# Designing a minibinder against CheY

The target was the chemotaxis protein CheY from Azospirillaceae. Its binding site poses a mixed chemical problem: nonpolar side chains on helices and strands lie among lysines, arginines and acidic residues, so a binder must accommodate both oily and charged surfaces.

Target sequence: MPVAESVRVICVDDQESMLRLHRYAFAQLGIKMVTECTSAAAALEAVRSSDFHLMTLDWNMPGTDGLTLFKMLRGNPKTAKLPIVMVTGNAEEHSVKTAIAAGVRLFLKKPVAVKDLKIRVEAAIGKLT

Starting binder, 85 residues: MTEERKREIIDVFWKYASEFYKKDSSEEEKIEYVVKKLLKYAKKIGLTKEEFLEVYDEMKEKYFAYEIIKKHFEKIFEELKKELN

Here is the predicted structure of the unmutated complex.
Amino acid sequence: MPVAESVRVICVDDQESMLRLHRYAFAQLGIKMVTECTSAAAALEAVRSSDFHLMTLDWNMPGTDGLTLFKMLRGNPKTAKLPIVMVTGNAEEHSVKTAIAAGVRLFLKKPVAVKDLKIRVEAAIGKLT
Amino acid sequence: MTEERKREIIDVFWKYASEFYKKDSSEEEKIEYVVKKLLKYAKKIGLTKEEFLEVYDEMKEKYFAYEIIKKHFEKIFEELKKELN
Repeated sequence: MPVAESVRVICVDDQESMLRLHRYAFAQLGIKMVTECTSAAAALEAVRSSDFHLMTLDWNMPGTDGLTLFKMLRGNPKTAKLPIVMVTGNAEEHSVKTAIAAGVRLFLKKPVAVKDLKIRVEAAIGKLT
Repeated sequence: MTEERKREIIDVFWKYASEFYKKDSSEEEKIEYVVKKLLKYAKKIGLTKEEFLEVYDEMKEKYFAYEIIKKHFEKIFEELKKELN
């Protein structure tokens, strides 16, 4: 069971206000080591230079969107097993089907509630202690 | 059941069930295809009915975030449940 204080997370969302909300929500779970990225490019650089236990990944981003980034990460041996929680607002039925077909299994609906975040984090990395 | 065994089963269950969305066939044909794969795996690992129910309950609680996922995955796993009798 992972100790929350030792968990390193990376949050990817083009909106800094959303990244701030995610950091706050993680802090409520005892997770303080949070790296924030506002683009797929920043996220790719961050995972190249550091190891993380979990990524939260916003679906709708300009340029390279979240699903495209997910596929890139799964295609790279270093990050192929990184647990990823896809964060979505108004996901259409077709979009959800496409993400599942691509291998996404963990979803978190906006607005991000701490209870829902905890459920997805624990599904991804095990019960926090 | 150990947490490690449970997570391995969930990983395989999700992987096989998600193939439902990869096929361009009727819903009934997709369910039959996926259930057959799941049943073969379940038999291979000696999955008990108690283990199945524990895994299924956890998947419903932690993984079924969207109604579309719940709708289709419940049809799949209810059919698997019948075949495990």

All structures and binding effects here were computed, and none was tested experimentally. Each design was made from, and compared with, the best one so far, called the baseline.

## 1. Valine in place of Ile68

This change in the binder's fourth helix gave a predicted binder about equivalent to the baseline. Valine packed against the target's Glu93, Val96 and Lys97 just as isoleucine had, suggesting that the extra carbon added little. Ile68 stayed.

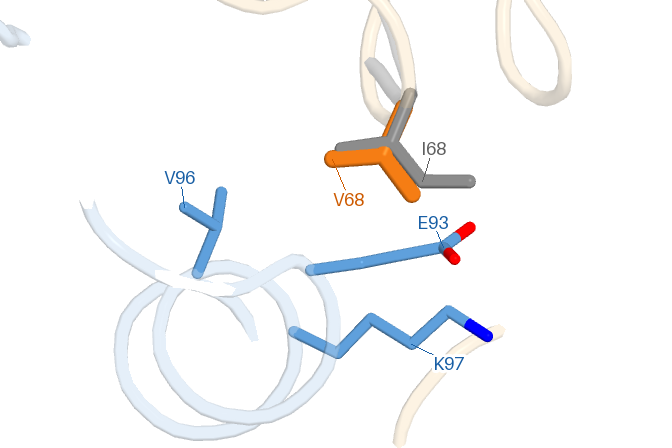
Valine in place of Ile68 near Glu93, Val96 and Lys97, with the old side chain gray, the new one orange and target residues blue. Here and below, any dashes link polar atoms that lie close in one sampled model; the text counts only contacts that most of the models share.

## 2. Leucine in place of Trp14

The predicted effect of this first-helix change was a decrease in binding. Tryptophan had rested against the target's Arg105, whereas the leucine variant could not be placed reliably. A broad aromatic ring probably suits arginine's flat, charged end better. Trp14 was retained.

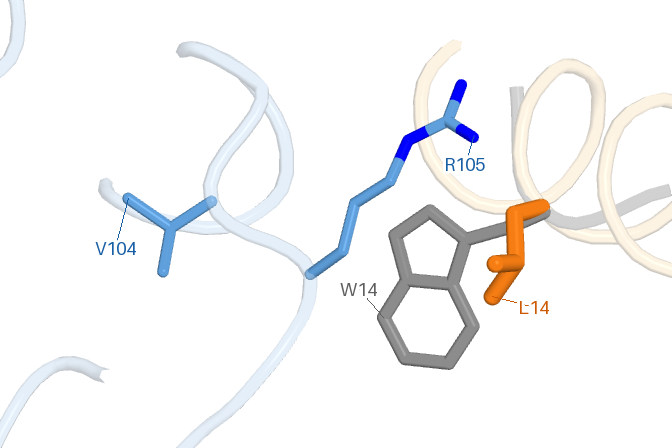
Leucine in place of Trp14, beside target Val104 and Arg105.

## 3. Arginine in place of Lys62, phenylalanine in place of Ile69

Modeled affinity after these changes was far lower. Lys62, in the third helix, had packed against the target's Ile119 and Ala123, and Ile69, in the fourth, against Val96, Ile100 and Phe107. Larger side chains may have crowded these nonpolar patches, but with no dependable model of the complex, neither could be singled out. Both were dropped.

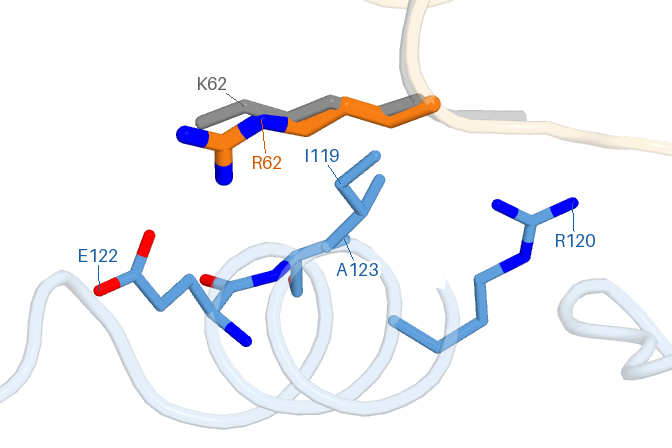
Arginine in place of Lys62, near target Ile119, Arg120, Glu122 and Ala123.

## 4. Isoleucine in place of Lys62

This change was predicted to enhance affinity greatly. Isoleucine kept the packing against the target's Ile119 and Ala123, and its backbone hydrogen-bonded to Arg120. An uncharged, branched side chain plausibly suited this nonpolar spot beside an arginine better than lysine did.

Other contacts shifted too. The binder's Trp14 reached target Ile100, Arg7 reached Gly126, and Tyr63 traded its contacts with Ala123 for a hydrogen bond to Arg105, while Ala65 left Phe107. This design became the baseline.

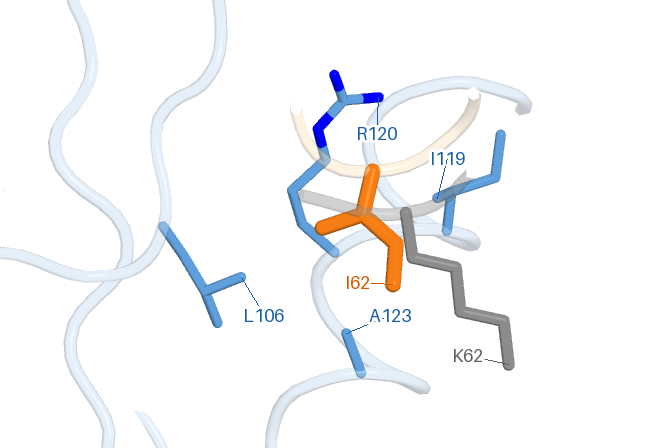
Isoleucine in place of Lys62, among target Leu106, Ile119, Arg120 and Ala123.

## 5. Asparagine in place of Ile68

Asparagine made the binder much poorer in the prediction. Packing against the target's Val96 and Lys97 gave way to a glancing contact with Glu93. A polar amide was probably ill matched to valine and the hydrocarbon stem of lysine. The baseline stood.

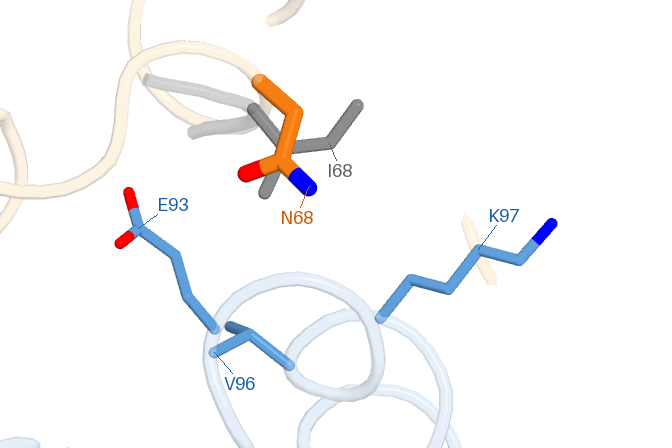
Asparagine in place of Ile68, facing target Glu93, Val96 and Lys97.

## 6. Aspartate in place of Ser18, phenylalanine in place of Glu61

For this pair, the computed result was a large decrease in binding. Ser18, in the first helix, had only grazed the target's Ile100, and Glu61, in the third, had brushed Ile119 and Arg120. The variant had no trustworthy bound position. A charge beside Ile100 or a bulky ring beside Ile119 could have been responsible, and neither change was kept.

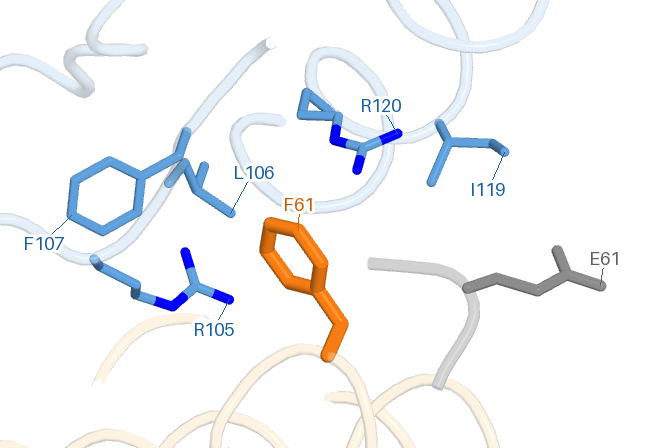
Phenylalanine in place of Glu61, with the variant laid onto the earlier design's pose near target Arg105, Ile119 and Arg120.

## 7. Phenylalanine in place of Tyr63

Predicted affinity was essentially unchanged. The ring, on the third helix, still lay against the target's Arg105 and Leu106, but the hydrogen bond to Arg105 disappeared. That bond apparently contributed little. Tyr63 remained.

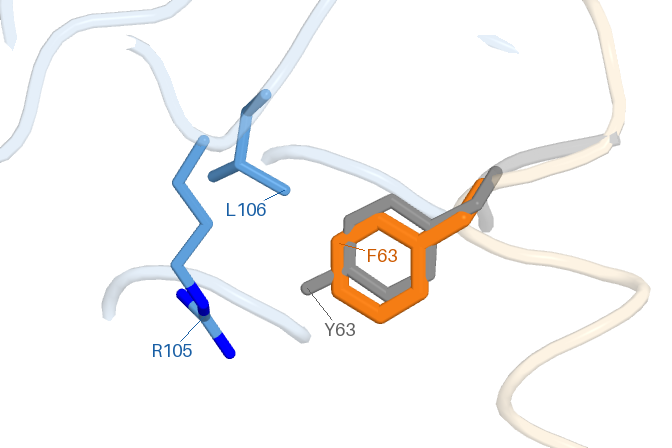
Phenylalanine in place of Tyr63, beside target Arg105 and Leu106.

## 8. Glycine in place of Ile68

Glycine was predicted to reduce affinity. With no side chain, the position lost its hold on the target's Val96 and Lys97, and glycine may also have loosened the helix. The smaller penalty than with asparagine suggested that a gap here cost less than a misplaced polar group. Ile68 stayed.

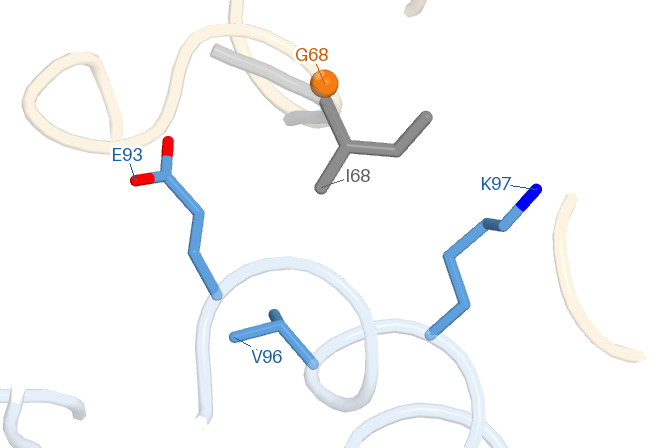
Glycine in place of Ile68, opposite target Glu93, Val96 and Lys97.

## 9. Serine in place of Ala65, leucine in place of Tyr66

Together, these loop changes yielded a better predicted binder. Position 65 exchanged a backbone hydrogen bond to the target's Lys109 for a hydrogen bond to Arg120. Leucine gave up tyrosine's bond to target Thr88 but still packed against Val96, Phe107 and Lys109. The gain could not be assigned to either change alone, and both entered the baseline.

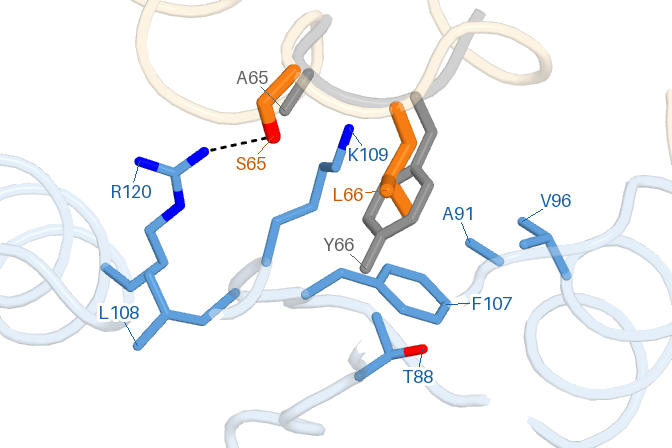
Serine in place of Ala65 and leucine in place of Tyr66, near target Thr88, Val96, Phe107, Lys109 and Arg120.

## 10. Glutamine in place of Ser65

The modeled effect was an increase in binding. Serine had bonded only to the target's Arg120. Glutamine hydrogen-bonded to Arg120, Asp116 and the backbone of Lys109, and packed along Lys109 and Arg120. Its longer reach, with an amide that both donates and accepts hydrogen bonds, likely let it bridge this polar cluster. Gln65 was carried forward.

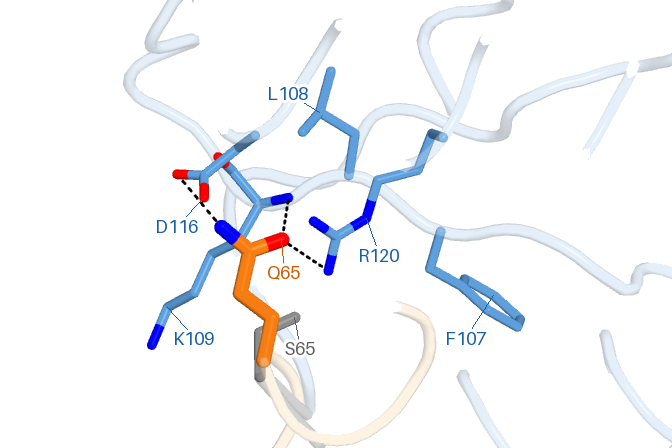
Glutamine in place of Ser65, among target Lys109, Asp116 and Arg120.

## 11. Phenylalanine in place of Arg7

Computed affinity came out about the same. Arginine, in the first helix, had skimmed the target's Glu122, Ala123 and Gly126. Phenylalanine settled against Ala123, while the binder's Tyr63 lost its hydrogen bond to Arg105. The new packing brought no evident benefit, so Arg7 stayed.

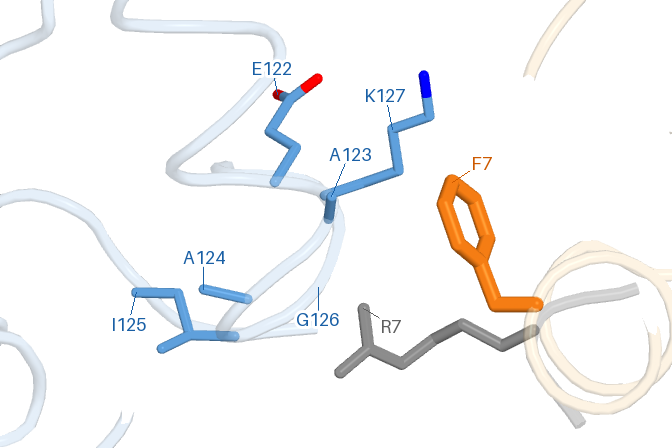
Phenylalanine in place of Arg7, near target Glu122, Ala123 and Gly126.

## 12. Valine in place of both Asp11 and Leu66

These changes were predicted roughly to preserve affinity. Val11, in the first helix, lost aspartate's salt bridge to the target's Arg105 and made only faint contact. Val66 no longer reached target Lys109 but still covered Val96 and Phe107, which may have been the contacts that mattered. Neither was adopted.

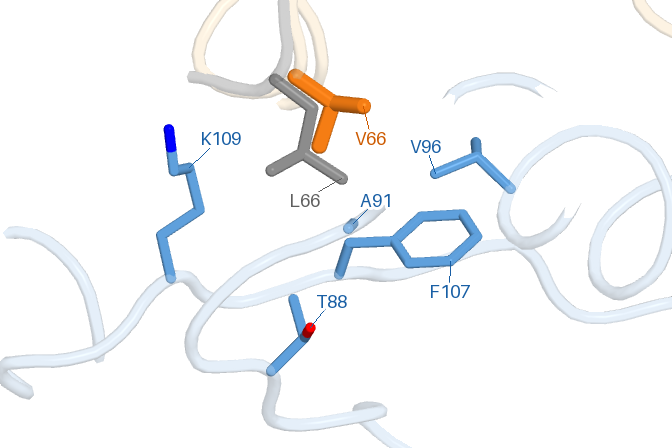
Valine in place of Leu66, near target Val96, Phe107 and Lys109.

## 13. Isoleucine in place of His72

The model rated this binder about equal to the baseline. Histidine, in the fourth helix, had scarcely met the target's Glu93, and isoleucine made no lasting contact. The position seemed peripheral, and His72 remained.

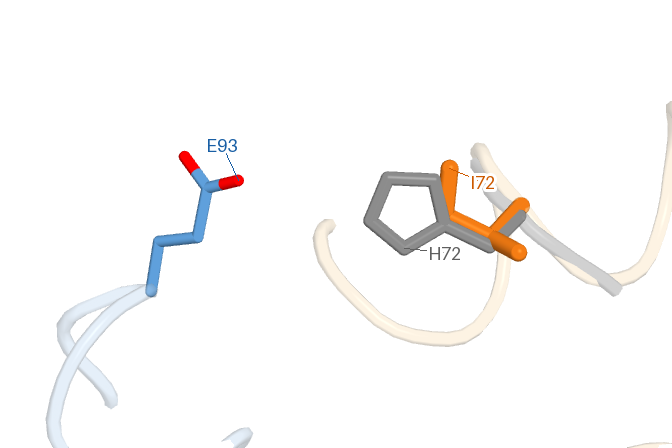
Isoleucine in place of His72, near target Glu93.

## 14. Alanine in place of Asp11

No appreciable change in binding was predicted. Alanine removed the salt bridge to the target's Arg105 and offered no persistent contact in return. As design 12 had suggested, the bridge seemed dispensable, perhaps because water competes well for such charges. Asp11 stayed.

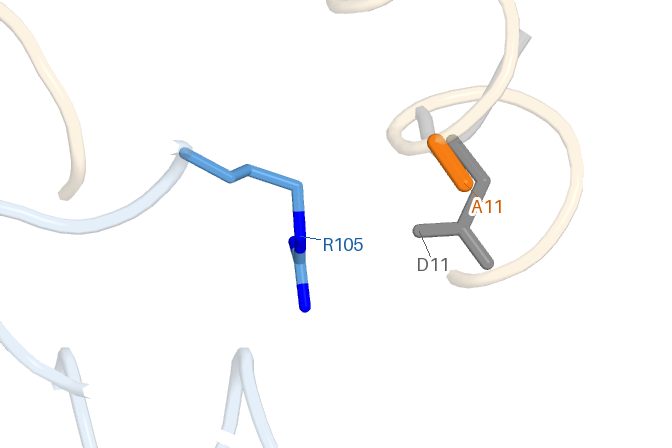
Alanine in place of Asp11, opposite target Arg105.

## 15. Valine in place of Lys22, aspartate in place of Leu66

Expected affinity fell sharply with this pair. Val22, in the first helix, packed against the target's Ala101 as lysine had. Asp66 lost the packing against target Phe107 and Lys109 and hardly reached Val96. A carboxylate on this nonpolar patch was the likelier cause, though it was never tried alone. Both changes were discarded.

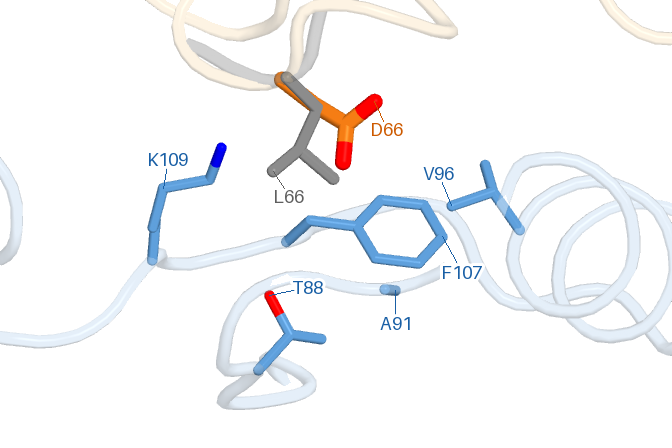
Aspartate in place of Leu66, facing target Val96, Phe107 and Lys109.

## 16. Arginine in place of Lys22

Arginine was predicted to leave affinity about level. It kept the packing against the target's Ala101 and added hydrogen bonds to the backbone of Ile100 and Ala101. These may merely have replaced bonds to water. Lys22 was retained.

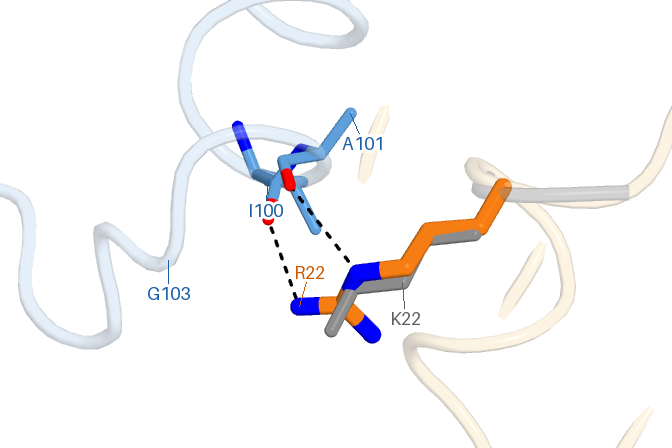
Arginine in place of Lys22, near target Ile100, Ala101 and Gly103.

## What the predictions favor at this site

Design 10 was the best overall, carrying Ile62, Gln65 and Leu66. Its interface was modeled with confidence, and its predicted binding was far better than that of the starting binder.

Final binder: MTEERKREIIDVFWKYASEFYKKDSSEEEKIEYVVKKLLKYAKKIGLTKEEFLEVYDEMKEIYFQLEIIKKHFEKIFEELKKELN

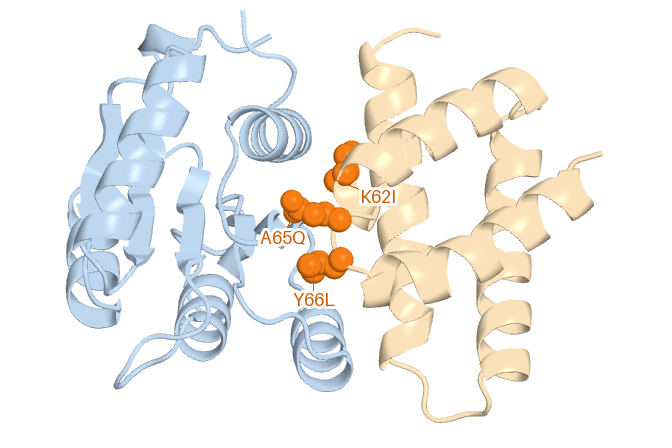
The final complex, with the target pale blue, the binder pale orange and side chains that differ from the start as orange spheres.

The predictions favored nonpolar side chains on the target's nonpolar patches: isoleucine at binder position 62 against Ile119 and Ala123, leucine or valine at 66 against Val96 and Phe107, and isoleucine or valine at 68 against Val96. Ile69 covered the same area but was never varied alone. Against the target's Arg105, they favored tryptophan at 14 and accepted either tyrosine or phenylalanine at 63. Polar contacts paid off most clearly with glutamine at 65, spanning the target's Lys109, Asp116 and Arg120, while the changes tried at binder positions 7, 11 and 72, and arginine at 22, mattered little.

The models argued against asparagine or glycine at 68 and leucine at 14. Aspartate at 66, arginine at 62 with phenylalanine at 69, and aspartate at 18 with phenylalanine at 61 also warranted caution, although each was judged only as part of a pair.